Client: The target is a DUF2922 domain-containing protein from Bombilactobacillus.
Target sequence: MRVLQLGFKTQSGKKRSLSLKYIDQNLDAATVLQQMQAIAAAKLFVKNNEEIYFEPVSAKYVETKEVPLF
Starting design, a nanobody, numbered straight along the chain like the target: QVQLVESGGGLVQAGGSLRLSCAASGNILKPYIVGWYRQTPGSQRELVATIFYYNGNYAGNTNYVDSVKGRFTISGDNAKNTVYLQMSSLKPEDTAVYYCNLLEFDGSSLPVYDYWGQGTQVTVSS

Here is the predicted structure of the unmutated complex.
Amino acid sequence: MRVLQLGFKTQSGKKRSLSLKYIDQNLDAATVLQQMQAIAAAKLFVKNNEEIYFEPVSAKYVETKEVPLF
Amino acid sequence: QVQLVESGGGLVQAGGSLRLSCAASGNILKPYIVGWYRQTPGSQRELVATIFYYNGNYAGNTNYVDSVKGRFTISGDNAKNTVYLQMSSLKPEDTAVYYCNLLEFDGSSLPVYDYWGQGTQVTVSS
């Protein structure tokens, strides 16, 4: 299972991540950065009087594998 | 699960106009952001325009890349689950496959899903 994890800096400089539910895409870095910039530009994601998805800082795919032992 | 289908592409002479549609099937979680992207062979996808739906309307929140400002207009009809890209004053450099992207959110902190359409070809002849 693979998810696309987007790292943002909040308006106050704290770290915040956002996980995209990935359906079957290998998005390139430029596309992902532009999606993050669109999220930041929306400016509707405000908590505790600050924008939480304010500045894109990282993006990565995260894979998790579970191997049952019993 | 949402499926996106783009339509409205085709061949047009420079200076002409086309209207692209991005139709979504199913119920879309709110708020959401729709983006039009374009891609030429051997290049990365480029964001062209975005619109978002919040609090019952599309008002006030469109963005465009500088190269299309004044020529392209993004709009939406939530009742039809459809977003449009009206393209005017087309230039040969606008030739590309145009893709629709939907970012579907469930509240301010959690996106739910990232969806892409299959693309529609726009060809602008000189």
Every structure and every effect discussed here is computed, by comparing how a structure prediction model scores each interface, and nothing has been measured.

Client: I'm planning to introduce Leu110Ile + Asp114Gly, both in CDR3, the nanobody's third binding loop. Leu110 only grazes the target's Leu18, while Asp114 lies against the target's Leu20 and hydrogen-bonds to its Gln35. What happens to predicted binding?

Consultant: It is predicted to stay put, so the parent is unchanged. Ile110 has no lasting contact, and Gly114 swaps the aspartate's contacts for a backbone-to-backbone hydrogen bond with the target's Lys21. Elsewhere, the binder's Asn101 and Trp116 both reach the target's Tyr22, while Ser108 leaves its Phe45. The gains may roughly offset the losses.

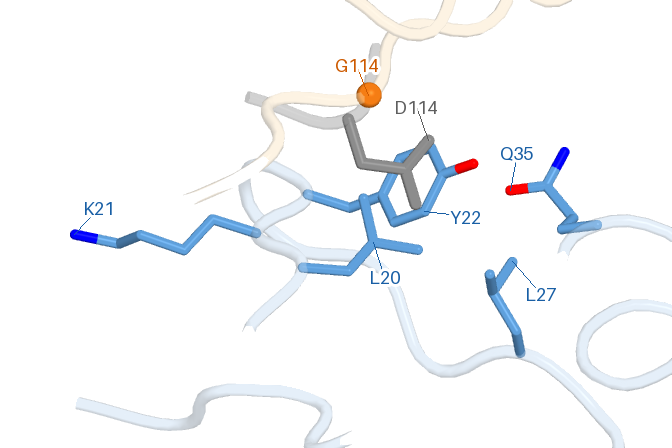
Close-up of Asp114Gly, with the old side chain gray, the new one orange, and the target's Leu20, Lys21, Tyr22, Leu27 and Gln35 blue. Dashes in these pictures mark polar contacts in a single prediction; the text goes by what most predictions agree on, which may be fewer bonds.

Client: Assess whether Asp114Leu on its own damages predicted binding. The parent still has the aspartate, against the target's Leu20 and hydrogen-bonded to Gln35.

Consultant: It does; binding is predicted to suffer, and the parent keeps Asp114. The model doesn't place Leu114 with confidence, so there are no new contacts to interpret. Losing the aspartate's polar contact is not enough of an explanation, since Gly114 lost it too and came out level in its pair.

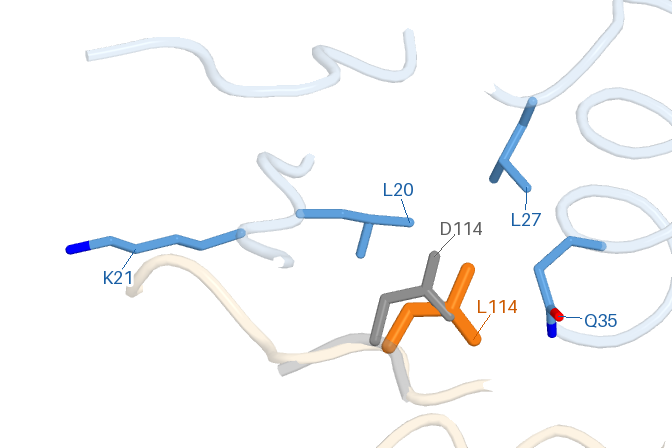
Close-up of Asp114Leu beside the target's Leu20, Lys21, Leu27 and Gln35.

Client: If you have time, could you check whether Ile33Val + Ser109Ile gives the target a stronger predicted partner than the parent? Ile33, in CDR1, sits against the target's Ala38, Ile39 and Ala42. Ser109, in CDR3, makes slight contact with its Tyr53.

Consultant: No, a far weaker one is predicted, and the parent stays. Neither new residue is placed confidently. Valine is smaller than isoleucine and may fill this greasy patch less well, but the two changes came together, so neither can be blamed alone.

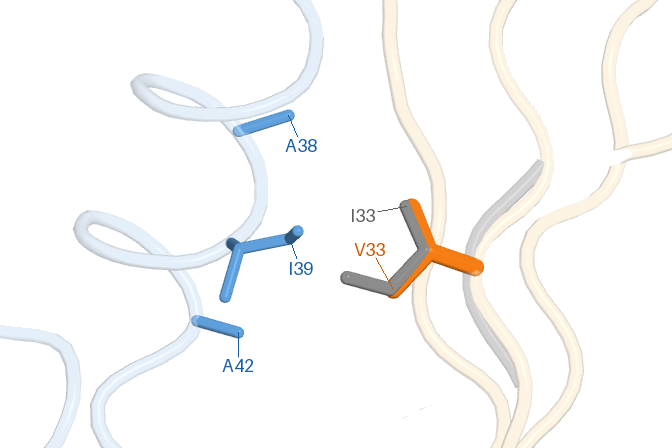
Close-up of Ile33Val, laid onto the earlier design's pose, with the target's Ala38, Ile39 and Ala42.

Client: Does Pro111Glu improve predicted binding? Pro111 is in CDR3 and just brushes the target's Ser19.

Consultant: Yes, binding is predicted to improve, and Glu111 is carried forward in the new parent. It lies along the target's Lys21 and forms a salt bridge with it. The likely reason is charge: a negative side chain now meets a positive one. Next door, Leu110 gains a backbone-to-backbone hydrogen bond with the target's Ser19. Two lesser contacts disappear, Gln44 with the target's Asp28 and Ser108 with its Phe45.

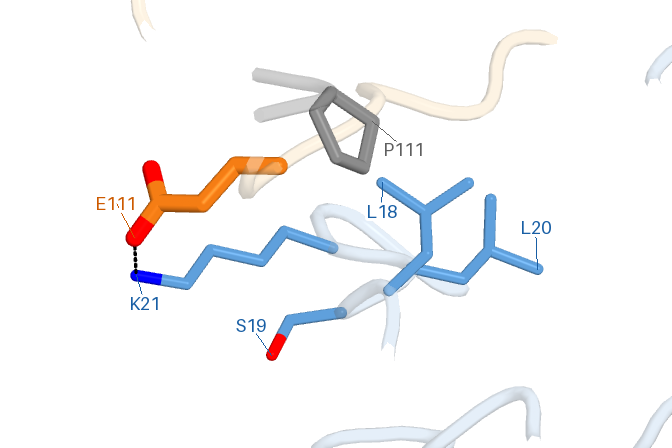
Close-up of Pro111Glu beside the target's Leu18, Ser19, Leu20 and Lys21.

Client: I'm planning to introduce Leu103Pro + Phe105Tyr + Asp114Asn, all in CDR3. Leu103 touches the target's Gln35 and Ile39. Phe105 sits among its Leu18, Ile39, Leu44 and Phe45. Asp114 contacts Leu20, hydrogen-bonds to Gln35 and now also pairs backbone to backbone with Lys21. What happens to predicted binding?

Consultant: It is predicted to drop sharply, and the parent stands. None of the three new residues is placed confidently. One possible cost is Tyr105, which brings a polar hydroxyl into a greasy setting, but this design can't separate the three changes.

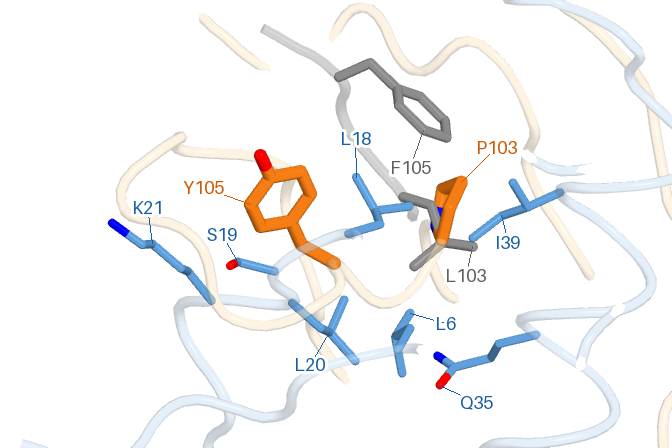
Close-up of Leu103Pro and Phe105Tyr, laid onto the earlier design's pose, with the target's Leu6, Leu18, Ser19, Leu20, Lys21, Gln35 and Ile39.

Client: Assess whether Glu111Asp + Asp114Arg damages predicted binding. Glu111 holds the salt bridge to the target's Lys21. Asp114 touches its Leu20, hydrogen-bonds to Gln35 and shares a backbone pairing with Lys21.

Consultant: It does; binding is predicted to suffer badly, so both acids stay in the parent. The model gives no reliable position for either replacement. Arg114 puts a positive charge near the target's positive Lys21, which probably repels. How much the shorter Asp111 adds to the loss is unknown.

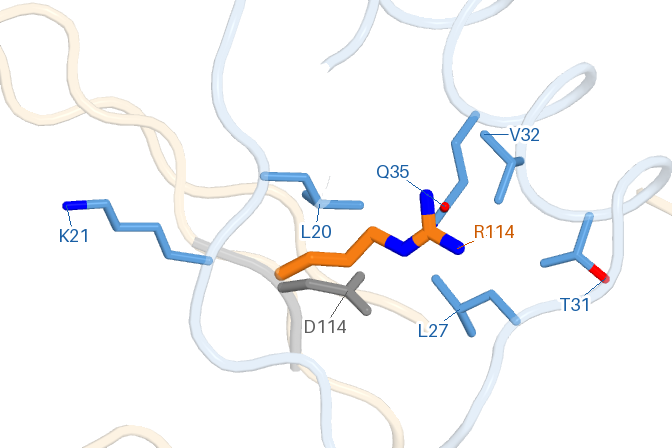
Close-up of Asp114Arg, laid onto the earlier design's pose, with the target's Leu20, Lys21, Leu27, Thr31, Val32 and Gln35.

Client: Could you check whether Leu110His + Tyr115Phe, both in CDR3, gives a stronger predicted partner than the parent? Leu110 pairs with the target's Ser19 through its backbone, and Tyr115 rests on the target's Tyr22.

Consultant: No, an equivalent one is predicted, and the parent is unchanged. His110 keeps the backbone pairing and Phe115 keeps its place on Tyr22, though the binder's Pro31 loses the target's Leu44. The changes probably matter little because one contact runs through the backbone and the other still has an aromatic ring.

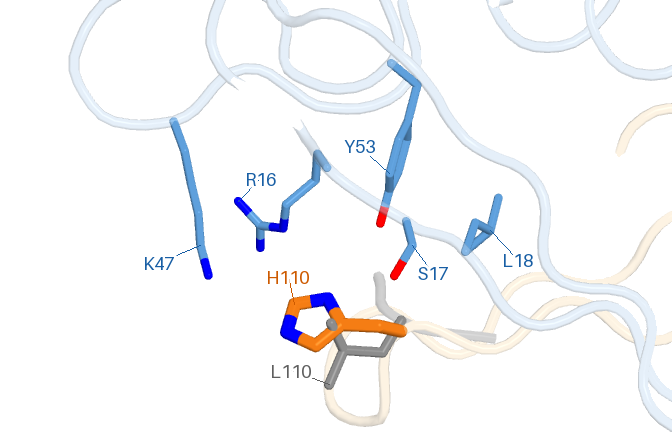
Close-up of Leu110His beside the target's Arg16, Ser17, Leu18, Lys47 and Tyr53.

Client: Does Phe52Ala + Leu110Asn improve predicted binding? Phe52, in CDR2, lies against the target's Ala42. Leu110 still has its backbone pairing with Ser19.

Consultant: Yes, an improvement is predicted, and Ala52 and Asn110 both join the parent. Ala52 now touches the target's Leu44 instead of Ala42, and Asn110 keeps the pairing with Ser19. The contacts don't explain the gain, and it can't be assigned to either change.

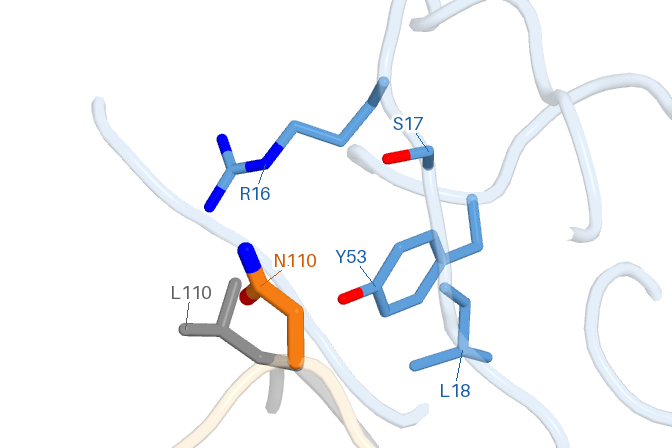
Close-up of Leu110Asn beside the target's Arg16, Ser17, Leu18 and Tyr53.

Client: I'm planning to introduce Asp114Asn alone. Asp114 touches the target's Leu20, hydrogen-bonds to Gln35 and pairs with the backbone of Lys21. What happens to predicted binding?

Consultant: It is predicted to hold steady, and the parent keeps the aspartate. Asn114 preserves all three interactions, plausibly because it is polar and almost the same size. The binder's Asn110 also gains a hydrogen bond to the target's Arg16, with no clear benefit.

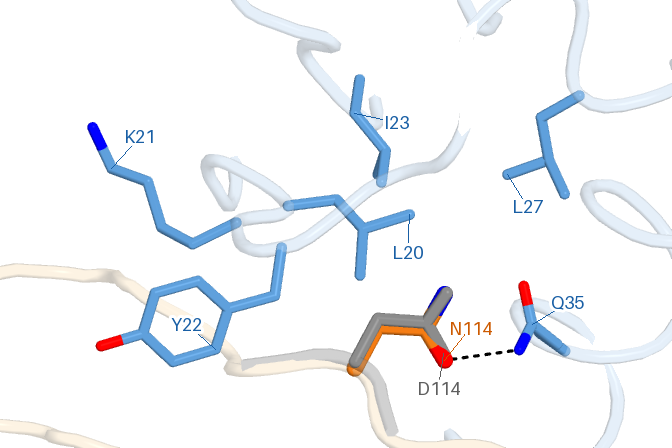
Close-up of Asp114Asn beside the target's Leu20, Lys21, Tyr22, Ile23, Leu27 and Gln35.

Client: Assess whether Tyr115Val damages predicted binding. In this parent, Tyr115 has only a light touch on the target's Tyr22.

Consultant: It doesn't; binding is predicted to be stable, and the parent stays. Val115 has no lasting contact. The binder's Tyr37 picks up the target's Gln34, while Ala52 lets go of Leu44. The tyrosine was contributing little contact, so there was probably little to lose.

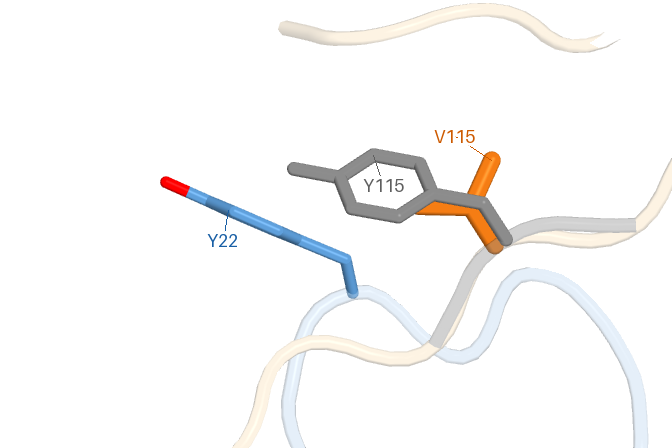
Close-up of Tyr115Val beside the target's Tyr22.

Client: Could you check whether Leu103Phe + Phe105Ser + Asp114Ser gives a stronger predicted partner than the parent? Leu103 touches the target's Gln35 and Ile39, Phe105 its Ile39 and Phe45. Asp114 has its usual contacts with Leu20, Lys21 and Gln35.

Consultant: No, a much weaker one is predicted, and the parent stands. Phe103 reaches the target's Leu20 and Gln35 but not Ile39. Ser105 keeps only a faint touch on Phe45, and Ser114 loses the hydrogen bond to Gln35. New hydrogen bonds from Ser109 to the target's Tyr53 and from Asn110 to its Arg16 don't rescue the design. Small, polar Ser105 is a likely weak point, though the changes came as a set.

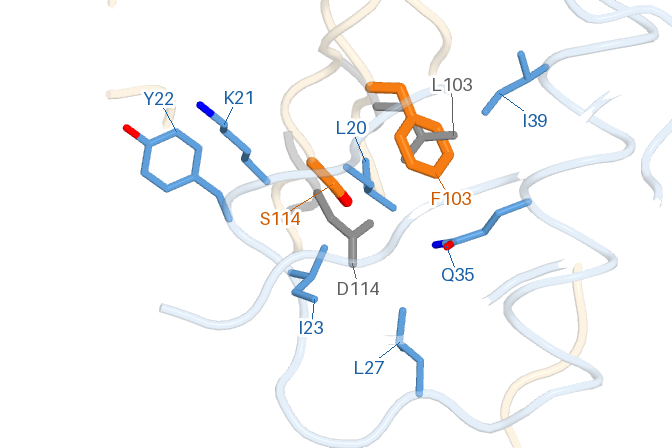
Close-up of Leu103Phe and Asp114Ser beside the target's Leu20, Lys21, Tyr22, Ile23, Leu27, Gln35 and Ile39.

Client: Does Asp114Tyr improve predicted binding? The aspartate being replaced still touches Leu20, Gln35 and the backbone of Lys21 on the target.

Consultant: No, it is predicted to make binding far worse, so Asp114 remains. Yet Tyr114 keeps both hydrogen-bonding links and touches more of the target, adding Tyr22 and Leu27. Elsewhere, Ala52 loses the target's Leu44 and Leu103 loses its Gln35. The bulk of tyrosine may be the problem, but the contacts don't account for so large a drop.

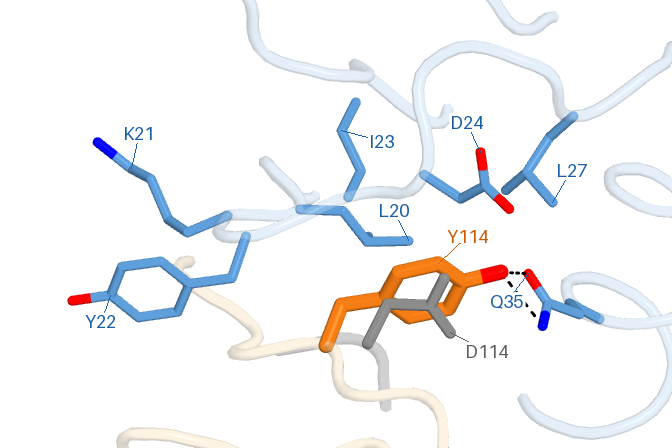
Close-up of Asp114Tyr beside the target's Leu20, Lys21, Tyr22, Ile23, Asp24, Leu27 and Gln35.

Client: I'm planning to introduce Ile33Leu + Asn55Asp + Gly56Tyr. Ile33, in CDR1, touches the target's Ile39, Ala42 and Leu44. Asn55 and Gly56, in CDR2, have no lasting contact. What happens to predicted binding?

Consultant: It is predicted to stay level, and the parent is kept. Leu33 sits against the target's Ala38 and Ile39, and the two CDR2 replacements still touch nothing steadily. Leucine is as greasy as isoleucine and the same size, which probably explains why it is tolerated.

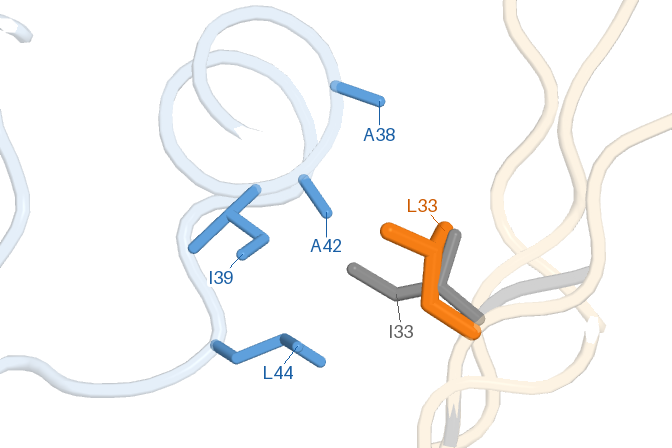
Close-up of Ile33Leu beside the target's Ala38, Ile39, Ala42 and Leu44.

Client: Assess whether Thr50Tyr + Asn110His + Asp114Tyr damages predicted binding. Thr50, in CDR2, grazes the target's Ala38. Asn110 pairs with the backbone of Ser19, and Asp114 has its contacts with Leu20, Lys21 and Gln35.

Consultant: It does; a large loss is predicted, and the parent stays. Tyr50 settles more fully on Ala38, but His110 loses the backbone pairing and Tyr114 loses the hydrogen bond to Gln35. Bulky Tyr114 is a likely contributor, as it was predicted to be very costly alone. The shares of the other two are unknown.

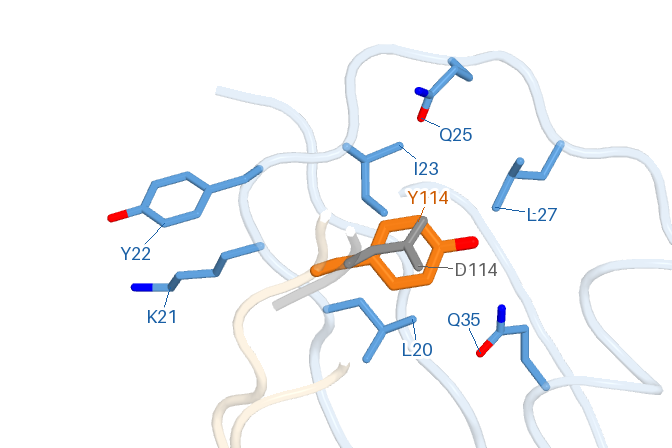
Close-up of Asp114Tyr beside the target's Leu20, Lys21, Tyr22, Ile23, Gln25, Leu27 and Gln35.

Client: Could you check whether Asn110Gly gives a stronger predicted partner than the parent? Asn110 meets the target's Ser19 through its backbone.

Consultant: No, an equivalent one is predicted, and Asn110 stays. Gly110 makes the same backbone pairing, which suggests the asparagine side chain was adding little.

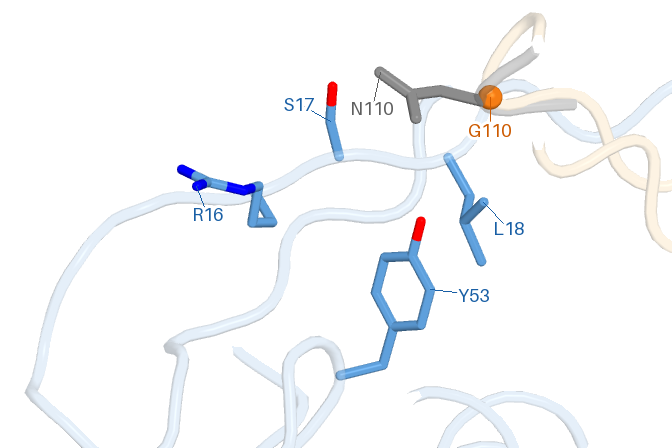
Close-up of Asn110Gly beside the target's Arg16, Ser17, Leu18 and Tyr53.

Client: Does Pro31Ile + Gly107Thr + Asp114Leu improve predicted binding? Pro31, in CDR1, touches the target's Leu44 and Phe45. Gly107, in CDR3, touches nothing steadily. Asp114 contacts Leu20, Lys21 and Gln35.

Consultant: Yes, binding is predicted to improve, and all three changes enter the parent. Ile31 stays on Phe45, and Thr107 joins it there, perhaps because it has a side chain to offer where glycine had none. Leu114 keeps the backbone pairing with Lys21 and touches Tyr22 and Gln35. The binder's Tyr37 also gains a hydrogen bond to Gln35. Leu114 was predicted to hurt alone in the starting design, so its effect may depend on its surroundings, and the gain belongs to the set.

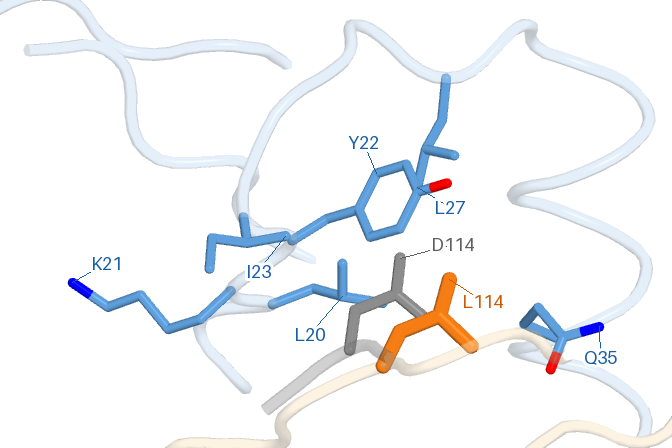
Close-up of Asp114Leu beside the target's Leu20, Lys21, Tyr22, Ile23, Leu27 and Gln35.

Client: I'm planning to introduce Thr50Tyr + Tyr53Thr + Asn110Asp. In CDR2, Thr50 has no steady contact and Tyr53 only skims the target's Leu44. Asn110 has its backbone pairing with Ser19. What happens to predicted binding?

Consultant: It is predicted to fall steeply, and the parent stands. Tyr50 lands on the target's Ala38 and Ala41, and Thr53 still skims Leu44. Asp110 even gains a salt bridge to Arg16 and a hydrogen bond to Tyr53. Meanwhile, Leu114 loses its backbone pairing with Lys21. Those new polar contacts evidently don't make up for whatever is lost, and the design can't show which change is responsible.

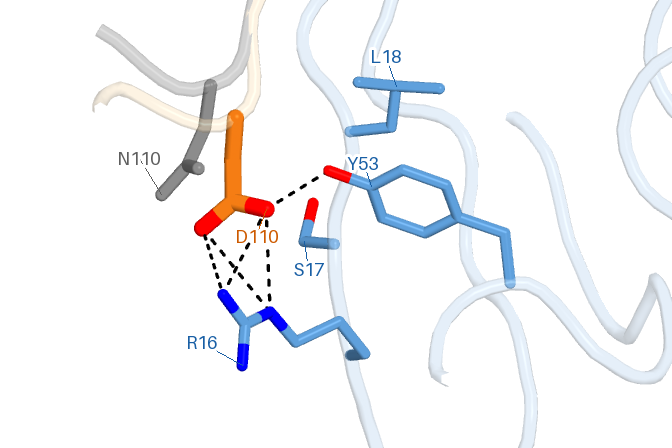
Close-up of Asn110Asp beside the target's Arg16, Ser17, Leu18 and Tyr53.

Client: Assess whether Phe105Thr + Val112Arg + Tyr113Glu, all in CDR3, damages predicted binding. Phe105 touches the target's Leu18, Ile39 and Phe45. Val112 lies on Leu18 and Leu20 and pairs with the backbone of Ser19 and Lys21. Tyr113 rests on Lys21.

Consultant: It does; binding is predicted to suffer heavily, and the parent is unchanged. None of the replacements is placed with confidence. Arg112 would put a charge where valine met two leucines, a probable cost, but the three effects can't be separated.

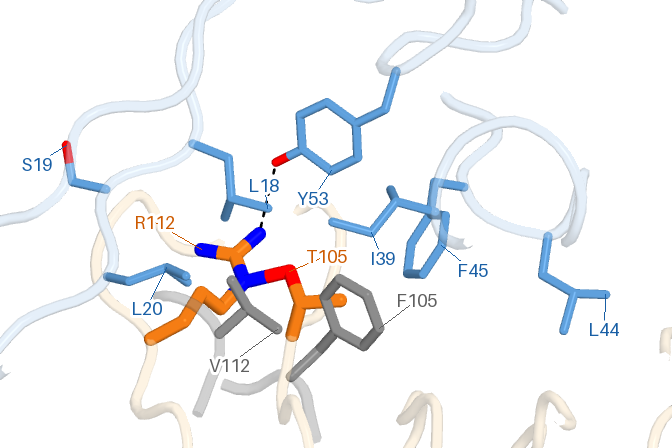
Close-up of Phe105Thr and Val112Arg beside the target's Leu18, Ser19, Leu20, Ile39, Leu44, Phe45 and Tyr53.

Client: Could you check whether Ile33Tyr gives a stronger predicted partner than the parent? Ile33 touches the target's Ile39, Ala42 and Leu44.

Consultant: No, a far weaker one is predicted, and Ile33 stays. Tyr33 touches Ala38 and Ala42 but gives up Ile39 and Leu44. Tyrosine is larger and carries a polar hydroxyl, so it probably suits this greasy patch poorly.

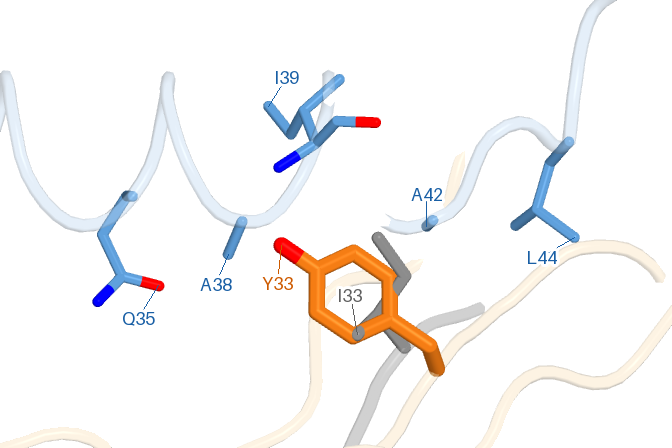
Close-up of Ile33Tyr beside the target's Gln35, Ala38, Ile39, Ala42 and Leu44.

Client: Which design is best overall, then?

Consultant: The parent that came through that last comparison. It carries Pro31Ile, Phe52Ala, Gly107Thr, Leu110Asn, Pro111Glu and Asp114Leu, and is predicted to bind far more strongly than the starting design.
Final design: QVQLVESGGGLVQAGGSLRLSCAASGNILKIYIVGWYRQTPGSQRELVATIAYYNGNYAGNTNYVDSVKGRFTISGDNAKNTVYLQMSSLKPEDTAVYYCNLLEFDTSSNEVYLYWGQGTQVTVSS

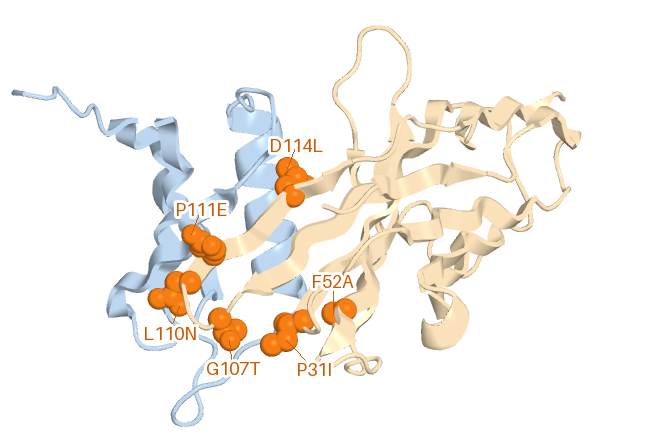
The whole final complex, with the target pale blue, the binder pale orange, and the side chains that differ from the start shown as orange spheres.

Client: What does this target want from a binder?

Consultant: The predictions favor a greasy core with a well-placed charge beside it. At position 33, facing the target's Ile39, Ala42 and Leu44, they favor isoleucine. Leucine looks tolerable, tyrosine is very costly, and valine is suspect, though it was only seen with another change. Phe105 fills the space by Leu18, Ile39 and Phe45, and every design that replaced it, with tyrosine, serine or threonine, fell far behind, always alongside other changes. Leu103 and Val112 also look worth keeping, on similarly mixed evidence.

At position 111, they favor glutamate facing the target's Lys21, the clearest single gain. At 110, the backbone pairing with Ser19 seems to matter more than the side chain, since glycine matches asparagine. Position 115 tolerates valine.

Position 114 depends on context. Asparagine equals aspartate, and leucine is favored only within the set that brought Ile31 and Thr107. Tyrosine is best avoided there, and arginine, next to Lys21, is a poor bet. Tyr50 appeared only in designs that did badly, so it deserves caution too. Finally, extra contacts are no guarantee: Tyr114 touched more of the target and was still predicted to bind far worse.